# Shaping a minibinder against a bacterial DUF6036 protein

The binder covers a patch of a bacterial DUF6036 domain-containing protein where helices rich in leucine and alanine form a largely hydrophobic surface. Acidic side chains sit at its edges, and nearby loops offer serines and exposed backbone for hydrogen bonding.

Target sequence: MSITPAAVEVIRALSAVLPRFGPWYLFGAQAVIAFGVPRLSADVDVTLRLAPESRHAFIDDMKAAAFELRAGDAELVRLTSVLPFVHSPTGMPVDVVLAGSGLEDEFLQRARPIRLEDVQVPTIDPEDLVIAKILAGRPKDLDDARGLWRIHGARLDAVRIRRVLQLLEDALAQNDLVPVFEEIQRHV

Starting binder, 63 residues: MTLEEFKEKWGEKFKYDSKSFFLTDALADLAEIISLEKAKEIFRKAKKNGSDNFLEVLDEYLK

Computed backbone of the complex, before any changes:
Amino acid sequence: MSITPAAVEVIRALSAVLPRFGPWYLFGAQAVIAFGVPRLSADVDVTLRLAPESRHAFIDDMKAAAFELRAGDAELVRLTSVLPFVHSPTGMPVDVVLAGSGLEDEFLQRARPIRLEDVQVPTIDPEDLVIAKILAGRPKDLDDARGLWRIHGARLDAVRIRRVLQLLEDALAQNDLVPVFEEIQRHV
Amino acid sequence: MTLEEFKEKWGEKFKYDSKSFFLTDALADLAEIISLEKAKEIFRKAKKNGSDNFLEVLDEYLK
Repeated sequence: MSITPAAVEVIRALSAVLPRFGPWYLFGAQAVIAFGVPRLSADVDVTLRLAPESRHAFIDDMKAAAFELRAGDAELVRLTSVLPFVHSPTGMPVDVVLAGSGLEDEFLQRARPIRLEDVQVPTIDPEDLVIAKILAGRPKDLDDARGLWRIHGARLDAVRIRRVLQLLEDALAQNDLVPVFEEIQRHV
Repeated sequence: MTLEEFKEKWGEKFKYDSKSFFLTDALADLAEIISLEKAKEIFRKAKKNGSDNFLEVLDEYLK
């Protein structure tokens, strides 16, 4: 299963806007598909390092590229780290996650381009995608993490994955991320 | 950084930011001010009371 034409259209449109504002990467289910895990996805997720003073210009340029902000309270949108859009021609939801942490800066540094038709798309490393999927923790996210580990696990740094998940457990006051990864390692 | 700078940098994010990744930076910053073990204890207590209570938990712990 491959990324649909509608998703490629959305990612191409994003590739025309996002580089003007900062480093970015594709992640989420589209990246999972790109790394060879069969599944369907009807949305696009990207992370962008966006300067706070550029937020208005970013939203305007996105609108000019046919991405409408699905805004609720404008003050809450200003304070949050996720800008939800819809691409009007396709109806496809697009979440732009605003990078604001050392881990996300690390993910940005580690991102590598993939080719989608005529575009080179900076994309989250599969190792970091496993981390993000375990953090998300829904059944479909854990299925994605299992698929990624099955295909790519031999080339991924399990020690780094465990260390980052432990850091997240400490910061979230949780104890369930590392055990999930250890179960994934045992069963794939 | 100082404790006041920490509160200024992170206070709004604890209340409004739905994303979890910033918490790893906040933990690291607090650990530099006091210690990793104390910072972890504060984060555990704040989770029990909800993230919008973080600054209250921090002030109580440091009394």

Every structure and binding outcome here comes from computation, not from experiment.

At the start, the binder's second helix supplies most of the interface. Its Phe21 nestles among the target's Leu103, Glu104, Phe107, Leu135 and Leu168, while its Asp25 hydrogen-bonds to the backbone of target Gly102. From the third helix, binder Lys40 forms a salt bridge with target Asp170. Each step makes substitutions in the incumbent, the best binder so far.

## 1. D17G and F21L: keep or toss?

Toss; predicted binding worsens. Binder Asp17, in a loop, only grazes target Ser81, whereas Phe21 fills the hydrophobic site around target Phe107. The variant cannot be placed confidently on the target. A smaller leucine may underfill that site, and glycine may loosen the loop, but the pair cannot be separated.

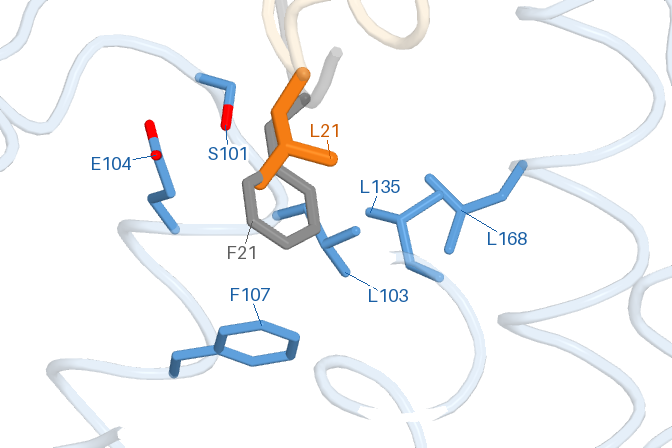
F21L beside target Leu103, Phe107, Leu135 and Leu168, with the old side chain gray, the new one orange and target residues blue. Only one of the repeated predictions is pictured each time, with dashes for its possible hydrogen bonds; a bond that most other predictions lack is treated as absent in the text.

## 2. Would K47E make the binder better?

Probably not; it looks worse in the model and is dropped. Lys47, on the binder's third helix, hydrogen-bonds to the backbone of target Leu172 and rests against Ala173. With glutamate, no reliable pose emerges. A negative charge may be unwelcome near the backbone carbonyls at this end of the target helix.

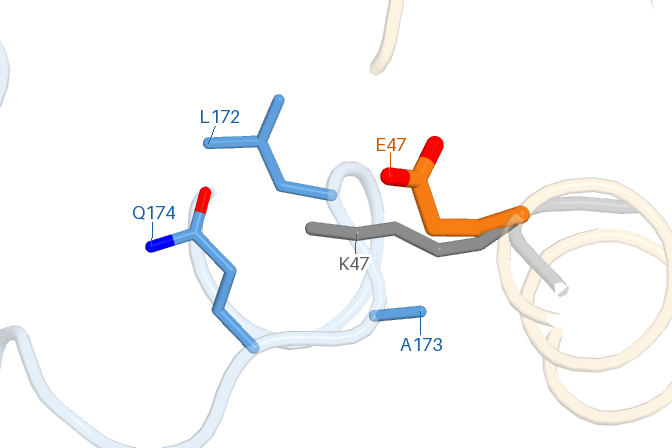
K47E laid onto the earlier design's pose, near target Leu172, Ala173 and Gln174.

## 3. How should D17E and T24V compare with the incumbent?

Binding is likely improved, and both carry forward. The binder's loop residue 17 trades a glancing touch on target Ser81 for one on Leu79. On the second helix, Val24 keeps threonine's contacts with target Leu167 and Leu168 but loses Leu103. Replacing a hydroxyl with a methyl plausibly suits these leucines, though either substitution could be responsible.

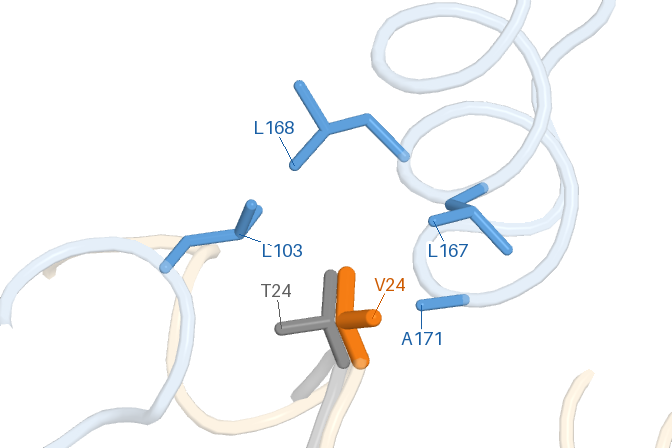
T24V among target Leu103, Leu167, Leu168 and Ala171.

## 4. D25E and L27K: do they stay or go?

They go; predicted binding is far worse. Both sit on the binder's second helix, where Asp25 meets target Ser101 and Gly102, and Leu27 lies against target Asp170 and Ala171. The variant's position is uncertain. Lysine near Asp170 sounds attractive, but the pair may disturb both a close polar fit and useful hydrophobic packing.

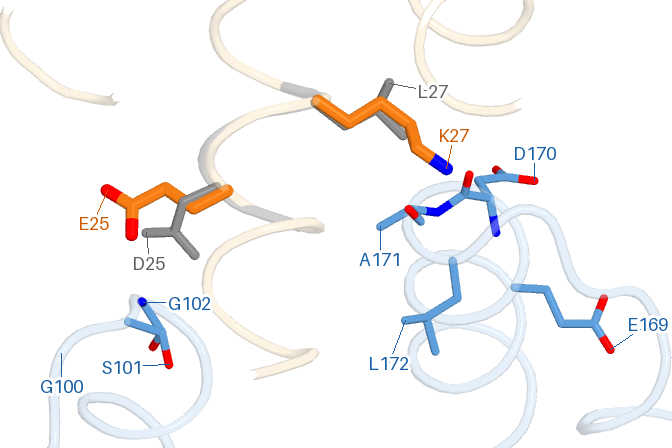
D25E and L27K laid onto the earlier design's pose, near target Ser101, Gly102, Asp170 and Ala171.

## 5. Would F22Y and L23I help?

Probably not; the prediction is worse, so the incumbent stays. On the binder's second helix, Phe22 brushes target Gly100 and Ser101, and Leu23 contacts target Ala171. The model finds no dependable arrangement for the variant. Isoleucine branches close to the backbone and may fit this helix less well, but tyrosine's added hydroxyl could also be the cause.

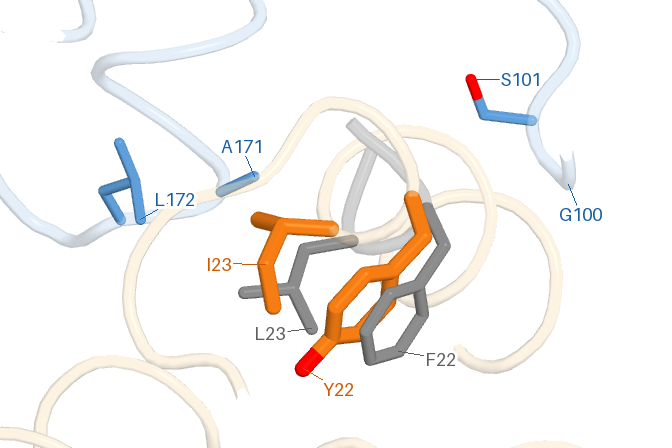
F22Y and L23I near target Gly100, Ser101, Ala171 and Leu172.

## 6. What is the expected effect of S20K?

Binding is likely stronger, and Lys20 joins the incumbent. Early in the binder's second helix, serine and lysine both touch target Leu135 and Leu172. Elsewhere, binder Lys19 gains a hydrogen bond to the backbone of target Leu98, and binder Leu23 reaches Leu172. Lysine's hydrocarbon stem may suit the leucines better than a small polar side chain does.

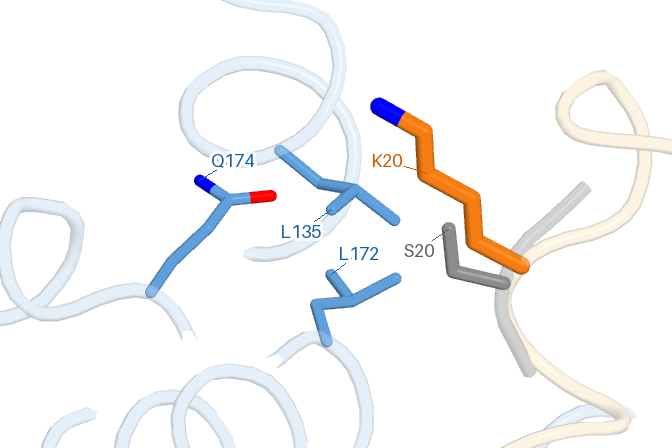
S20K beside target Leu135, Leu172 and Gln174.

## 7. L23K: keep or toss?

Keep; predicted binding improves. Lysine preserves this helical position's packing against target Ala171 and Leu172, presumably through its stem. Binder Glu17 gains a hydrogen bond to target Ser81 and binder Lys19 meets target Val97, while binder Lys20 and Phe22 lose touch with target Leu135 and Gly100, respectively. The local contacts alone do not explain the gain.

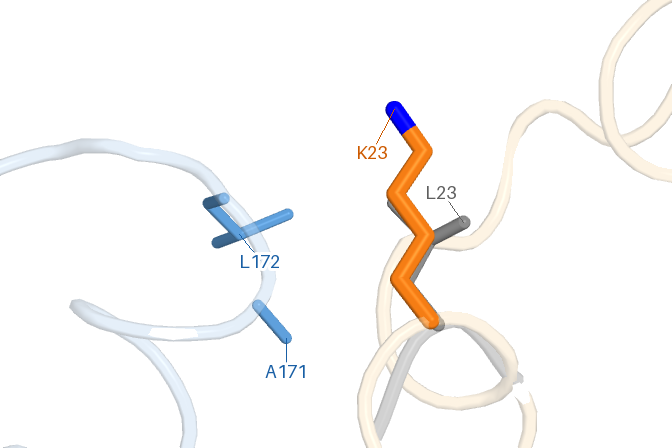
L23K against target Ala171 and Leu172.

## 8. Would K19D improve the binder?

Probably not; it models worse, and Lys19 stays. From the binder's loop, lysine packs against target Val97, hydrogen-bonds to the Leu98 backbone and forms a salt bridge with Glu104. Aspartate gives these up and puts a negative charge near Glu104, so repulsion is a likely contributor.

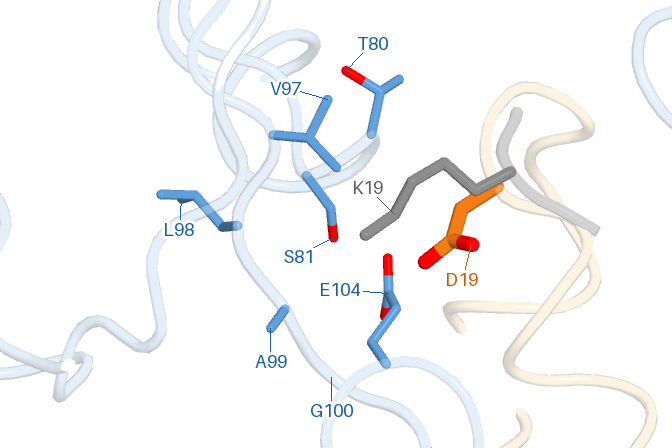
K19D near target Val97, Leu98 and Glu104.

## 9. How are K19N and F21Y expected to fare?

They likely improve on the incumbent, and both are adopted. Binder Asn19 replaces lysine's contacts with a hydrogen bond to target Glu104, which its neutral amide can approach without repulsion. Binder Tyr21 retains phenylalanine's neighbors, target Leu103, Glu104, Phe107, Leu135 and Leu168. Neither substitution earns sole credit, but the salt bridge at 19 appears dispensable.

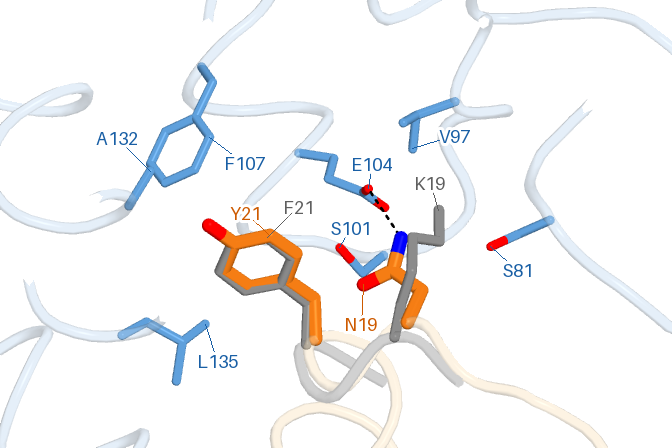
K19N and F21Y near target Ser81, Glu104, Phe107 and Leu135.

## 10. F22Q and K47A: hold on to them or let them go?

Let them go; computed binding weakens. Binder Gln22 turns a faint touch on target Ser101 into packing and a backbone hydrogen bond at Gly100. Binder Ala47, however, loses lysine's hydrogen bond and scarcely reaches target Leu172 and Ala173.

Binder Lys20 and Val24 pick up target Leu135 and Leu103, respectively, but binder Glu17 loses its bond to target Ser81 and binder Lys23 leaves target Ala171. Losing Lys47 may be the cost, as in step 2, though it is not isolated here.

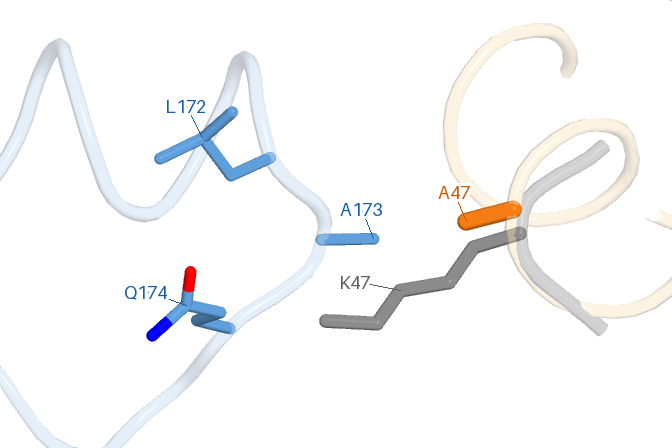
K47A near target Leu172, Ala173 and Gln174.

## 11. Would K20V make a better binder?

Probably not; predicted binding looks unchanged, so Lys20 remains. Binder Val20 touches target Leu135 as well as lysine's partner Leu172, while binder Lys23 loses Leu172. Together with step 6, this suggests that nonpolar carbon matters more than charge at position 20.

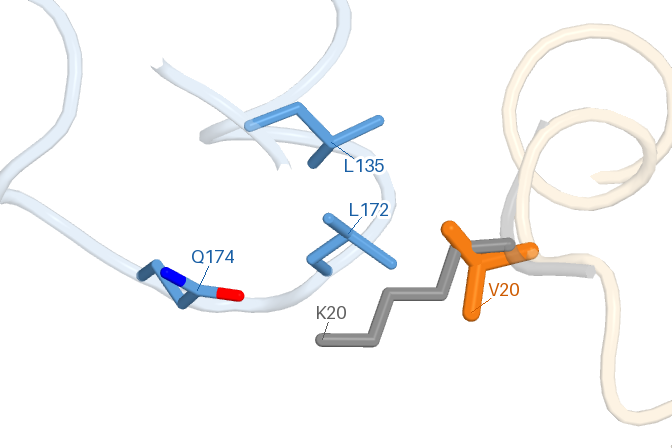
K20V beside target Leu135, Leu172 and Gln174.

## 12. Where should S18T land relative to the incumbent?

Binding is likely comparable, and Ser18 is retained. This binder loop residue just skims target Val82, and threonine makes no consistent contact. With so little interface involved, an extra methyl probably has little to offer.

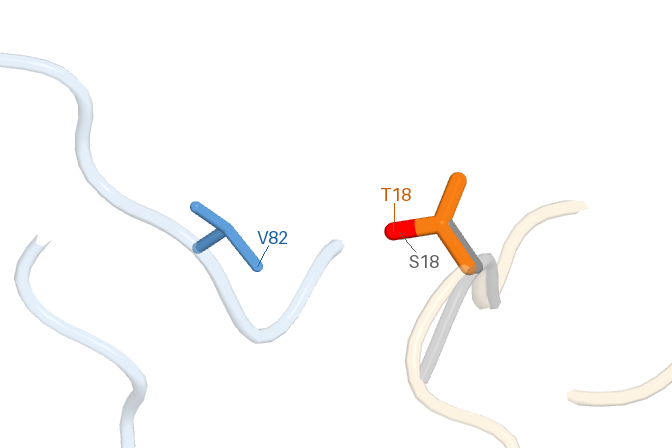
S18T near target Val82.

## 13. S51W: keep or toss?

Keep; modelled binding improves. Ser51, in a loop after the binder's third helix, has no lasting contact with the target. Tryptophan reaches target Leu172, plausibly extending the hydrophobic interface with its broad ring. Binder Asn19 also gains a hydrogen bond to target Ser81, while binder Lys47 loses its bond to the Leu172 backbone, so that bond appears optional.

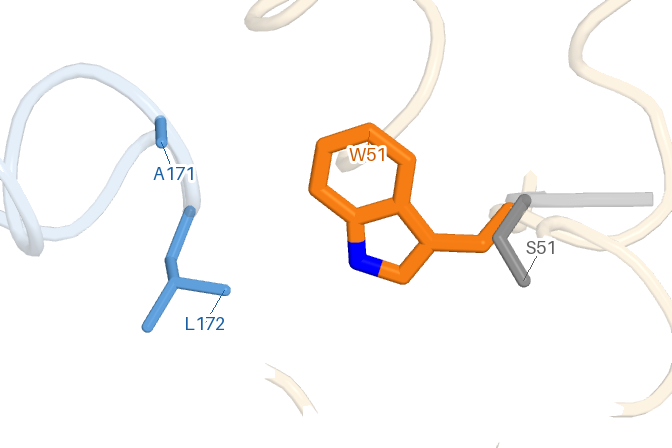
S51W beside target Ala171 and Leu172.

## 14. Would Y16L and K23I strengthen binding?

Probably not; the prediction is far worse, and both are discarded. Leu16, on the binder's first helix, still contacts target Leu79, and binder Ile23 still contacts target Ala171 and Leu172. Binder Lys47 even regains its backbone bond.

But binder Glu17 and Asn19 lose hydrogen bonds to target Ser81, and binder Tyr21 slips off target Leu168. The new shapes may shift how the binder sits. Isoleucine at 23 also features in step 5, though never alone.

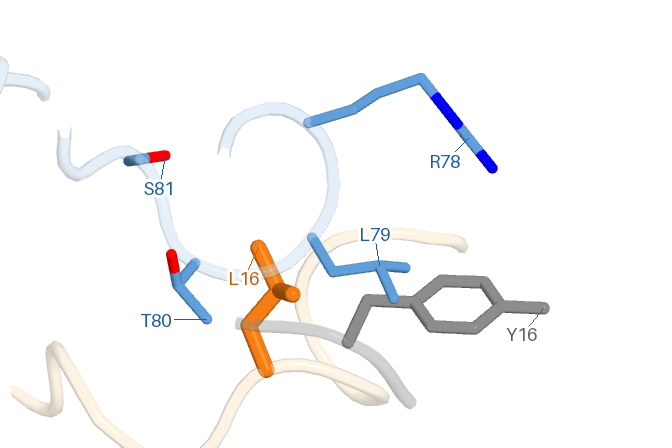
Y16L beside target Arg78, Leu79, Thr80 and Ser81.

## 15. What outcome is expected from D25E alone?

Binding is likely much impaired, so Asp25 stays. Glutamate on the binder's second helix keeps the bond to the target's Gly102 backbone but loses packing against Ser101. Binder Lys47 recovers its backbone bond, yet binder Tyr16 leaves target Leu79, and binder Glu17 and Asn19 lose bonds to target Ser81. One extra methylene seems enough to displace that side of the interface, and could account for much of step 4's loss.

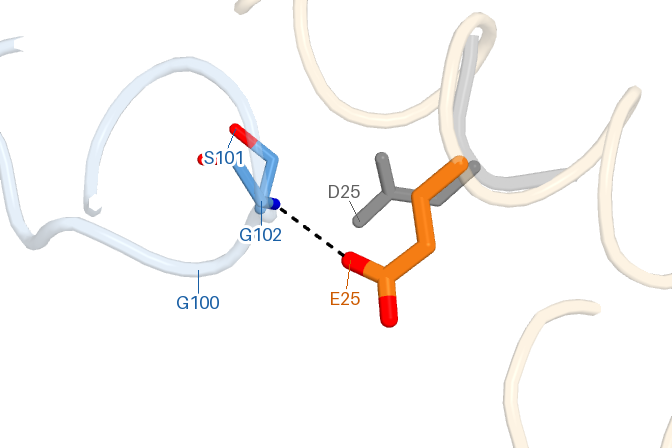
D25E beside target Gly100, Ser101 and Gly102.

## What this target wants from a binder

The best design comes from step 13 and carries D17E, K19N, S20K, F21Y, L23K, T24V and S51W. Its interface is confidently modelled, and its predicted binding is far better than at the start.

Final binder: MTLEEFKEKWGEKFKYESNKYFKVDALADLAEIISLEKAKEIFRKAKKNGWDNFLEVLDEYLK

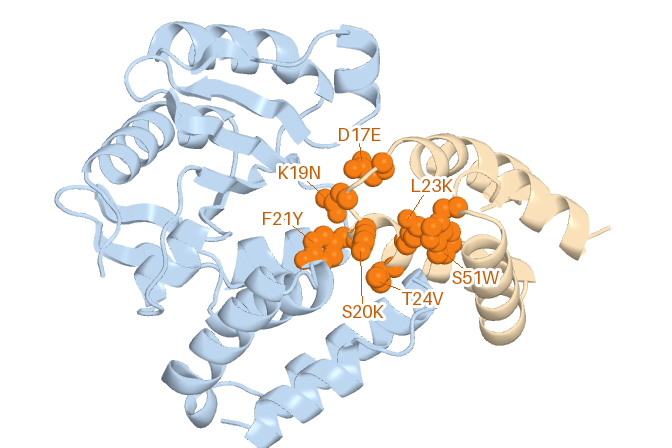
The whole final complex, with the target pale blue, the binder pale orange and side chains that differ from the start shown as orange spheres.

The predictions favor an aromatic ring at binder position 21, in the site around target Phe107, and a short aspartate at 25, against target Ser101 and Gly102. Along the target's Leu168 to Leu172 stretch, they favor hydrocarbon from the binder: lysine or valine at 20, lysine's stem at 23, valine at 24 and tryptophan at 51. Binder Leu27, Lys40, Phe43, Arg44 and Lys47 complete the cover of target Asp170, Ala171 and Ala173, though of these only Lys47 is varied alone.

On the other side, the preferred models keep binder Tyr16 on target Leu79, with binder Glu17 and Asn19 hydrogen-bonding to target Ser81 and Asn19 also reaching Glu104.

The predictions argue against aspartate at binder position 19, glutamate at 47 and, most strongly, glutamate at 25. Leucine at 16 or 21, isoleucine at 23 and lysine at 27 also deserve caution, although the evidence against them comes only from paired substitutions.